Q: A tyrosine on a target loop touches both chains of this antibody Fv. The target is radial spoke head 1 from Thoracicalcarea, possibly a single domain of it.

Target: MIEQRPGEKTGEAEFHFPNGDSYSGGYKIWPEEKIKSYGIMRHGEGTYTTQDGGRYSGDWMEDCLEGQVTIQYPDGSSFEGTLQDGHYSGPGRYRFPDGSYFEGSFVGSQVTGQGIWVDAEGQQWRGEFAPDKALSLRFKHNL

Starting Fv: VH: EVQLVESGGGLVKPGGSLKLSCAASGFLFSIYNMSWVRQTPEKRLELVAHISSGDSDTYYPDTVKGRFTISRDNAKNTLYLQMSSLKSEDTAMYYCTRVKTASRAFAYWGQGTTLTVSS VL: DIVMTQSHKFMSTSVGDRVSITCKASQDIFNYLAWYQQRPGQSPKLLIYSASTRNTGVPDRFTGSGSGTDFTFTISSVQAEDLAVYYCQQAYSLPATFGGGTKLEIK

Predicted structure:
């Protein structure tokens, strides 16, 4: 006789972790898991907050942050846009700590196509962007 | 481009200690579960240690329990494996891995770093 | 611990052939099984998880099937670059355990 696993359980809660991180949002429980954290997955809308000030918000799919996200990095930089397979993808905006930002398209976390770069003084640079080493080196959190 | 780069391997005498490091990049390190997996000279693959995001759980198989400690430093995007009381059977290539939680498979692997335990 | 057995340590084939590699678990692991490819001098690479789901970027000639205790990994049309050792891994119970590997040799 093959015993079917119990149905997956979902819910919403706030979790506080030993390292000072936290998660607030949806979760899914792996049936019959003997180790609590190994069997609990972030699932649904939620925010993971690190003790050093990072915030990772969006729709979680079984512990993966995918689709439309809002990320605040600890150093003050941020990203708003789409993640696909852990990389910046499609329309998005990456903001540097000094307030400068790029808004345009991402492919594999690289800037490509039409976009706008705005420097810290507010001066705009519009045009066609292609992946190159200089632009890649300006993204501290180049996923 | 997820990258995992192990370092710290070397030659150690039985009873000795060594600490491995794994530098991670290209993904949001703090929110992922991580593991160390080793490959013996006989090409067998074995889980060595596991740590969840938030450091909420660690796991060690009995073969290394009490001798190995997994840890992580999320500010430095670095995974560690502290090894002590080393034995000749600990000789292996040690891989840093990122765990795919829903399937509990090892989705990304580094290039590995070699530990040799020999007189 | 759950023992994973790959009964054939070596298998020999030719480009274009269909080949199947088997893996048996010592107890029911449902569909919590993964397959890995390790080419000479390289790290293992995840090909299949949850018994039959291809990982991102894996060609469709690689398939997995089975549930419970008996699992099969199939390459529908072998290519020269498929020279590698293939490992199964159960993901049902800690500690995760691997089969002994099956080396695929291309004639």
């Amino acid at each position: 006789m093959i015993e079917q696993r119990p149905g997956e359980k979902t819910g919403e809660a706030e979790f506080h972790f030993p390292n000072g991180d936290s998660y607030s949002g949806g979760y899914k429980i792996w049936p019959e898991e003997k180790i609590k954290s190994y069997g609990i997955m972030r699932h649904g809308e939620g925010t993971y907050t690190t003790q050093d000030g990072g915030r990772y918000s969006g729709d979680w799919m079984e512990d993966c942050l995918e689709g439309q996200v809002t990320i605040q990095y600890p150093d003050g930089s941020s990203f708003e846009g789409t993640l696909q397979d852990g990389h910046y993808s499609g329309p998005g905006r990456y903001r540097f700590p000094d307030g400068s930002y790029f808004e345009g398209s991402f492919v594999g976390s690289q800037v490509t196509g039409q976009g706008i770069w705005v420097d810290a003084e507010g001066q705009q640079w519009r045009g066609e962007f292609a992946p190159d080493k200089a632009l890649s080196l300006r993204f501290k959190h180049n996923l | 481009e997820v990258q995992l780069v192990e370092s710290g391997g070397g030659l150690v005498k039985p009873g000795g200690s060594l600490k491995l490091s794994c530098a991670a990049s290209g993904f949001l390190f703090s929110i992922y579960n991580m593991s160390w997996v080793r490959q013996t000279p006989e090409k067998r693959l074995e889980l060595v240690a596991h740590i969840s995001s938030g450091d909420s759980d660690t796991y060690y198989p009995d073969t290394v329990k009490g001798r190995f400690t997994i840890s992580r430093d999320n500010a430095k995007n670095t995974l560690y494996l502290q090894m002590s009381s080393l034995k000749s059977e600990d000789t292996a290539m040690y891989y840093c891995t990122r765990v795919k939680t829903a399937s509990r498979a090892f989705a990304y692997w580094g290039q590995g770093t070699t530990l040799t335990v020999s007189s | 611990d759950i023992v994973m057995t790959q009964s054939h340590k070596f298998m020999s084939t030719s480009v274009g052939d269909r080949v199947s590699i088997t893996c048996k678990a010592s107890q029911d692991i449902f569909n919590y099984l993964a397959w890995y490819q390790q080419r000479p001098g390289q790290s293992p690479k995840l090909l299949i998880y949850s018994a039959s789901t291809r990982n991102t970027g894996v060609p469709d000639r690689f398939t997995g099937s089975g549930s419970g205790t008996d699992f099969t990994f199939t390459i529908s049309s072998v290519q020269a670059e498929d020279l590698a050792v293939y490992y199964c891994q159960q993901a049902y119970s800690l500690p995760a355990t691997f089969g002994g590997g099956t080396k695929l040799e291309i004639k």

How should I read the results?

A: All structures and binding outcomes are computational estimates, and none is measured. Antibody residues carry HC or LC for heavy or light chain, and unprefixed residues are the target's. Numbering is sequential along each chain.

Q: What does HC L28G/S30N do?

A: It ranks far lower than the start. HC Leu28 in CDR-H1 originally rests against Tyr56 and Leu143, while HC Ser30 grazes Tyr48 and Thr50. Glycine probably sacrifices hydrophobic packing, but the mutant has no reliable pose to show it.

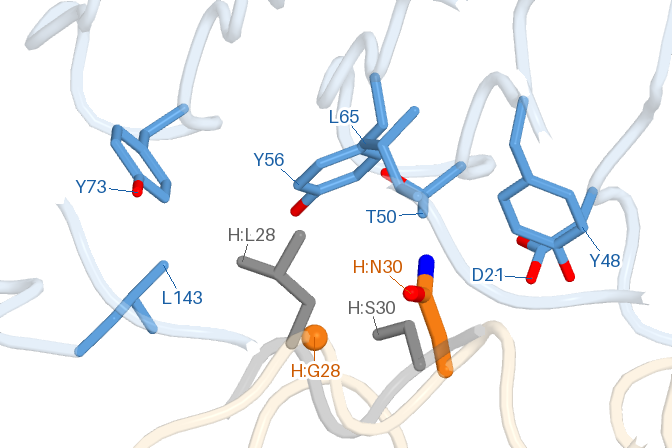
HC L28G/S30N overlaid on the earlier pose near Tyr48, Tyr56 and Leu143, with old side chains gray, new ones orange and target residues blue. The close-ups each come from a single predicted structure, whose polar contacts are dashed; a bond that most other predictions lack is treated as absent in the text.

Q: And HC S56G/R104D?

A: Predicted affinity is lower. HC Ser56 contacts Phe17, and HC Arg104 in CDR-H3 lies against Trp30 and Tyr38, salt-bridging Glu33. The new contacts are uncertain, though aspartate could repel that glutamate.

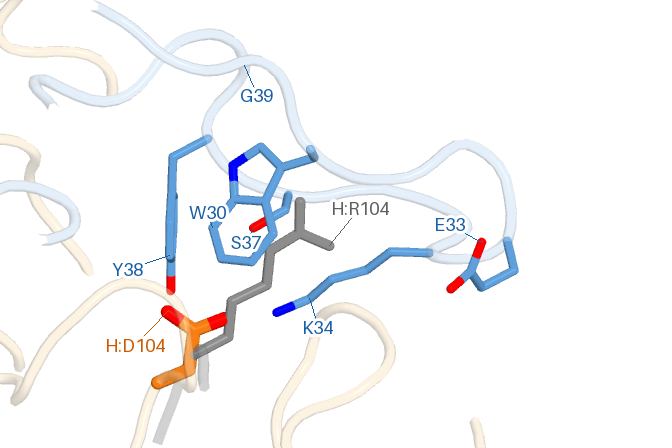
HC R104D near Trp30, Glu33 and Tyr38.

Q: How about HC G54L/Y59V with LC F30Y?

A: Predicted binding is greatly reduced. HC Gly54 in CDR-H2 hydrogen-bonds through its backbone to Asn19 and Tyr48, HC Tyr59 meets Ile35, and LC Phe30 has no consistent partner. Leucine may crowd those backbone bonds, although the new geometry is unresolved.

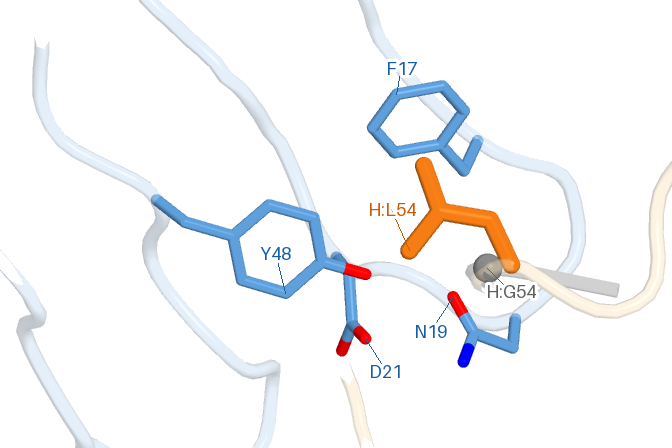
HC G54L overlaid on the earlier pose near Asn19 and Tyr48.

Q: What of HC G54D with LC F30K?

A: This ranks far lower too, without a dependable pose. Both a hydrophobic and an acidic replacement of HC Gly54 fare poorly, suggesting little room beside Asn19, though neither is tested alone.

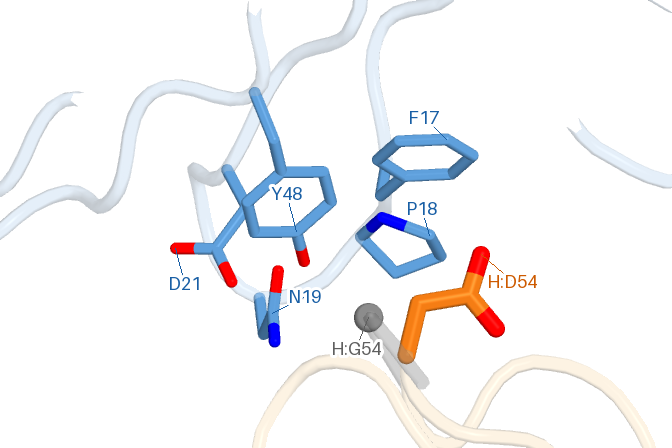
HC G54D near Asn19, Asp21 and Tyr48.

Q: And HC S56G with LC F30K?

A: The pair is computed to be strongly unfavorable. Glycine may lose the Phe17 contact and loosen CDR-H2, but with the placement unclear, the light-chain lysine could also be responsible.

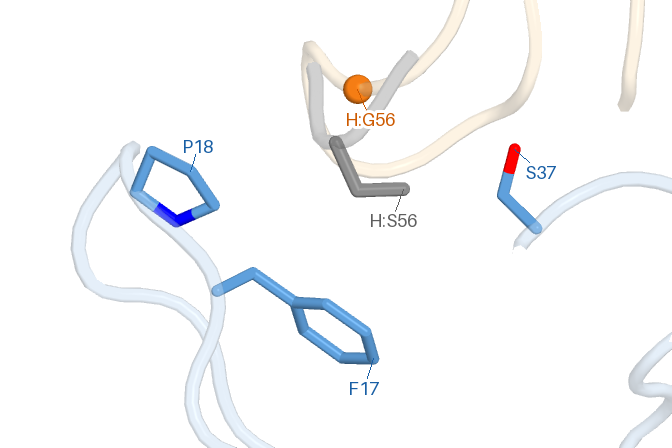
HC S56G near Phe17 and Pro18.

Q: How does HC S30L/S53T/A102L fare?

A: It ranks lower. Both HC serines skim Tyr48, and HC Ala102 sits against Glu62. All three side chains grow, so crowding is plausible, but no trustworthy pose confirms it.

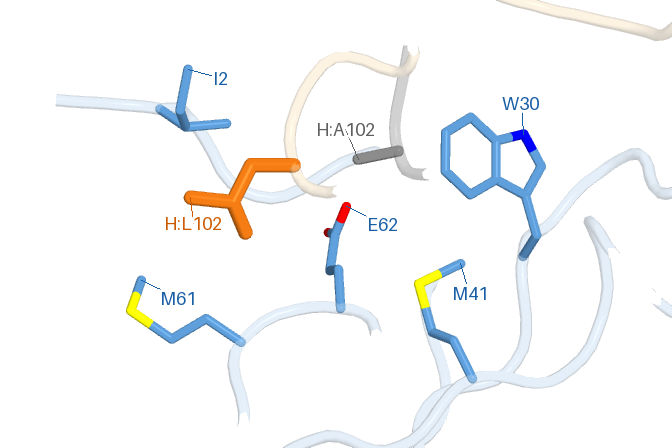
HC A102L near Met61 and Glu62.

Q: What about HC T101I with LC L94Q?

A: It is predicted to impair binding severely. HC Thr101 contacts Met41 and hydrogen-bonds to Asp63, while LC Leu94 in CDR-L3 nestles against Ile35 and Tyr38. The new arrangement is unknown, but isoleucine lacks the hydroxyl and glutamine is less hydrophobic.

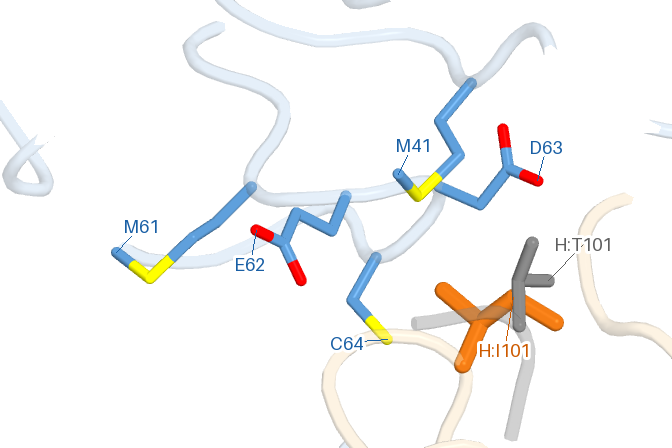
HC T101I near Met41 and Asp63.

Q: And HC S56G/T101I/R104G?

A: Predicted affinity is much lower, and no clear pose emerges. Replacing the side chains that meet Phe17, Asp63, Trp30, Glu33 and Tyr38 probably removes too much at once.

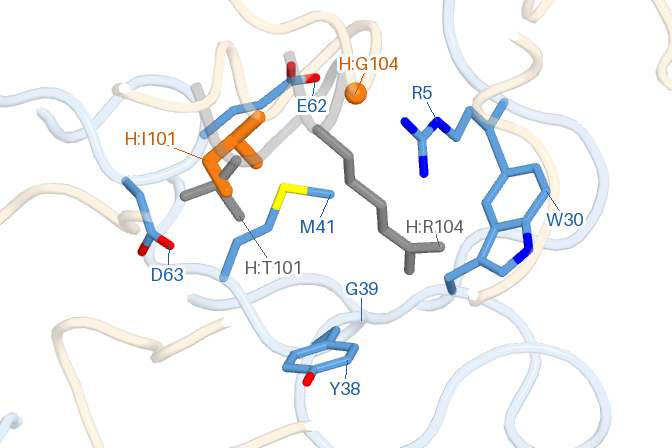
HC T101I/R104G near Trp30, Tyr38 and Asp63.

Q: What happens with HC S30G/S103G/R104K?

A: Predicted binding is improved, making this the incumbent. HC Gly30 still grazes Tyr48, and HC Gly103 now brushes Glu62. HC Lys104 keeps Tyr38 but gives up Trp30 and Glu33.

Elsewhere, HC Phe27 gains Gly86, and HC Tyr32 meets Cys64 and bonds to the Leu65 backbone. HC His50 loses Tyr38, HC Gly54 its Asn19 bond, and HC Thr101 its Met41 packing. The glycines may let the loops resettle, but no single edit can take the credit.

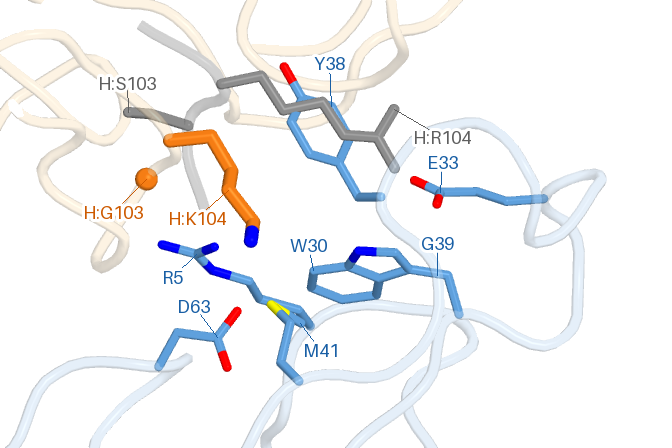
HC S103G/R104K near Trp30, Glu33 and Tyr38.

Q: From there, what does HC N33D/G103S/K104R do?

A: It ranks far lower than the incumbent and cannot be placed reliably. Two edits restore starting residues near Glu62 and Tyr38. HC Asn33 hydrogen-bonds to Asp63, so aspartate there may set like charges together.

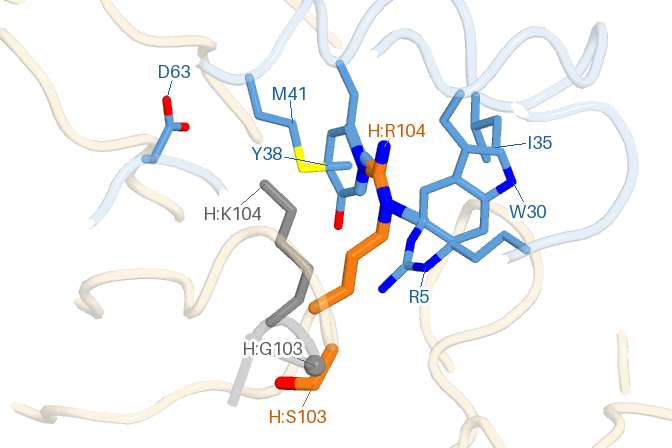
HC G103S/K104R near Trp30, Tyr38 and Asp63.

Q: And HC I31F/Y108N?

A: Predicted binding is sharply reduced. HC Ile31 fits among Tyr48, Tyr56, Trp60 and Leu65, its backbone bonding to Arg42, and HC Tyr108 touches and bonds to Asp85. The pose is uncertain, but phenylalanine may overfill the pocket and asparagine may fall short of Asp85.

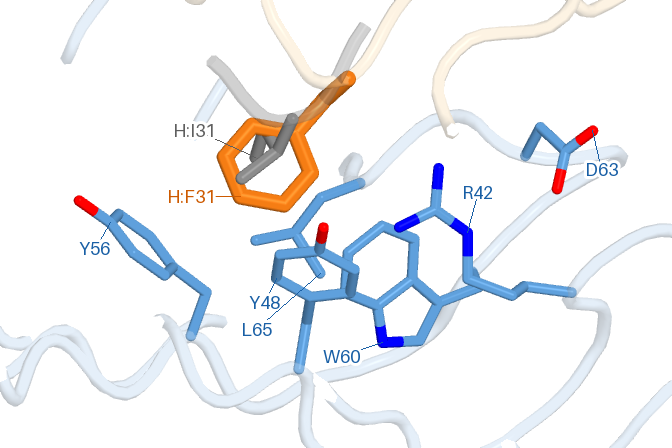
HC I31F near Tyr48, Tyr56, Trp60 and Leu65.

Q: How about HC F27M/D55E?

A: Predicted affinity is higher, and this becomes the incumbent. HC Met27 touches Gly86 more lightly than phenylalanine does, and HC Glu55 keeps the Asn19 contact. The benefit may be indirect: HC Ser53 gains hydrogen bonds to Asn19 and Tyr48, and HC Lys100 a salt bridge to Glu66, though HC Tyr108 loses a bond to Asp85.

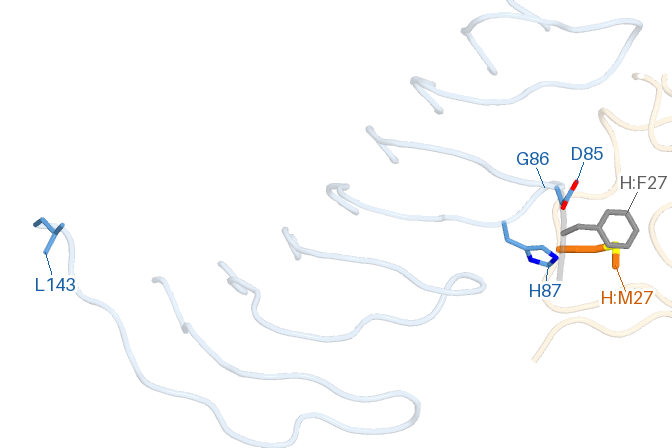
HC F27M near Gly86 and His87.

Q: What of HC M27F/E55D with LC L94Q?

A: It ranks far lower. The restored HC residues still touch Gly86 and Asn19, while LC Gln94 trades leucine's Lys36 and Tyr38 contacts for Ser37. HC Ser53 loses its Asn19 bond, HC Lys100 its Glu66 bridge, and HC Asn33 its Asp63 packing. The glutamine's effect is entangled with the reversions.

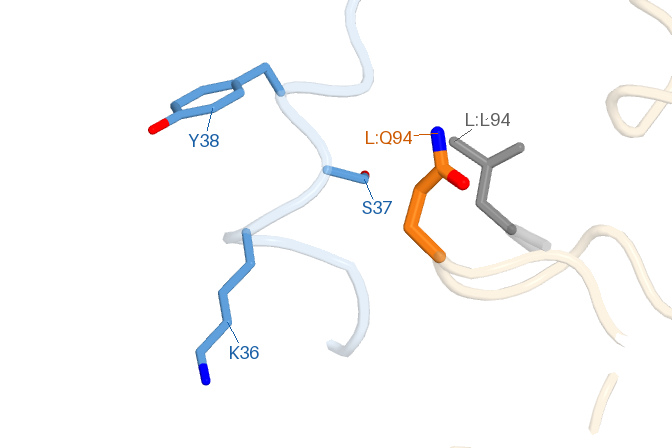
LC L94Q near Lys36, Ser37 and Tyr38.

Q: And HC Y32R/E55D with LC L94Q?

A: This is computed to be highly unfavorable. HC Tyr32 lies against Cys64 and Gly86 and bonds to the Leu65 backbone, a fit arginine may not reproduce. Without a credible pose, the edits beside Asn19 and Tyr38 remain suspects too.

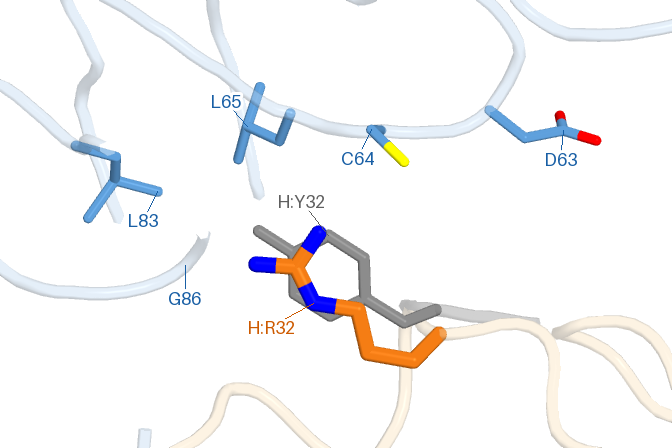
HC Y32R near Cys64, Leu65 and Gly86.

Q: What about HC N33K with LC Y32R?

A: Predicted affinity is much lower. HC Asn33 bonds to Asp63, while LC Tyr32 in CDR-L1 rests against Arg5 and Trp30 and bonds to Arg5 and Glu62. New contacts are unresolved, but lysine may be too long, and arginine may repel Arg5.

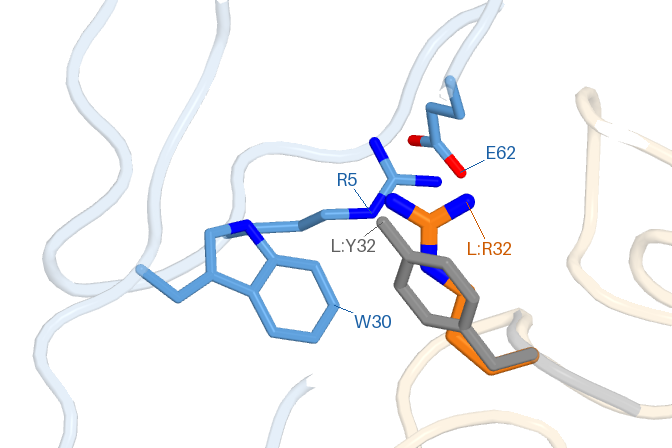
LC Y32R overlaid on the earlier pose near Arg5, Trp30 and Glu62.

Q: And HC G30L/I31Y with LC Y92D?

A: It is predicted to impair binding greatly, leaving no settled pose. Leucine adds bulk near Asp21 and Tyr48, and another aromatic may overfill the pocket holding HC Ile31. Aspartate probably forfeits the packing of LC Tyr92 against Trp30 and Ile35.

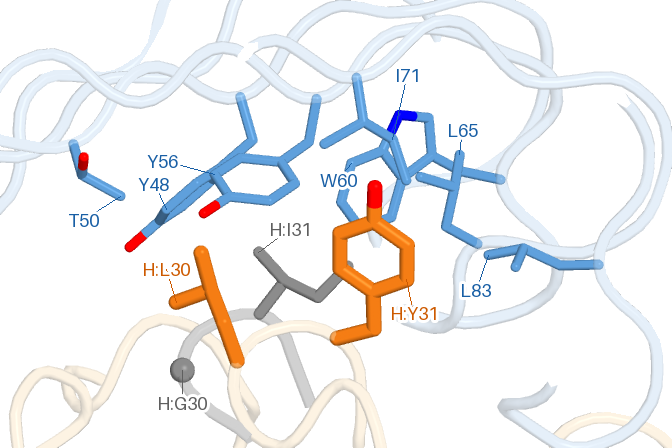
HC G30L/I31Y near Tyr48, Tyr56 and Trp60.

Q: How does HC T101R with LC L94E fare?

A: Predicted binding is essentially unchanged, so the incumbent stays. HC Arg101 presses against Met61 and Glu62, which threonine only skims, and LC Glu94 exchanges Lys36 and Tyr38 for Ser37. HC Arg98 gains a salt bridge to Asp85, and HC Leu28 a backbone bond to Gly86. Losses may offset these, including the HC Lys104 bridge to Asp63 and the HC Tyr108 bond to the Asp85 backbone.

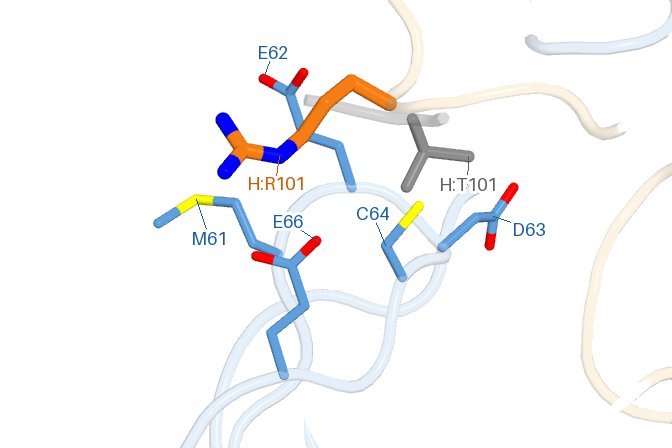
HC T101R near Met61 and Glu62.

Q: Which design is best overall?

A: HC F27M/S30G/D55E/S103G/R104K, with the light chain unchanged, ranks far higher than the start. Its predicted interface is moderately confident.

Final Fv: VH: EVQLVESGGGLVKPGGSLKLSCAASGMLFGIYNMSWVRQTPEKRLELVAHISSGESDTYYPDTVKGRFTISRDNAKNTLYLQMSSLKSEDTAMYYCTRVKTAGKAFAYWGQGTTLTVSS VL: DIVMTQSHKFMSTSVGDRVSITCKASQDIFNYLAWYQQRPGQSPKLLIYSASTRNTGVPDRFTGSGSGTDFTFTISSVQAEDLAVYYCQQAYSLPATFGGGTKLEIK

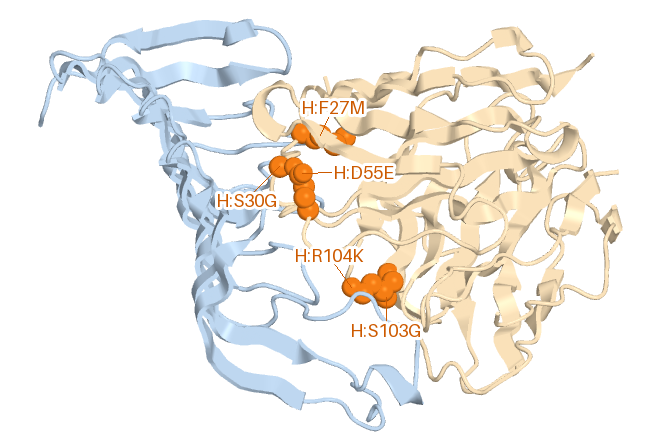
The final complex, with the target pale blue, the binder pale orange and side chains differing from the start as orange spheres.

Q: What does this target want from a binder?

A: The predictions favor aliphatic side chains at its hydrophobic patch: HC Ile31 among Tyr48, Tyr56, Trp60 and Leu65, and HC Leu28 against Tyr56 and Leu83. They favor aromatic rings nearby, with HC Tyr32 at Cys64, and LC Tyr32 and LC Tyr92 at Trp30. The acidic loops suit hydrogen-bond donors and positive charges: HC Asn33 and HC Lys104 at Asp63, and HC Lys100 at Glu66 and Asp85. Small HC Ser53 and HC Gly54 bond through their backbones to Asn19, while HC His50, HC Lys104 and LC Leu94 surround the loop tyrosine, Tyr38.

Because every mutant combines edits, what to avoid is an inference: aromatics replacing HC Ile31, side chains added at HC Gly54, and charges replacing HC Asn33 or either chain's Tyr32. Glutamine for LC Leu94 appears only in poorly ranked mutants, although glutamate is tolerated there alongside HC Arg101.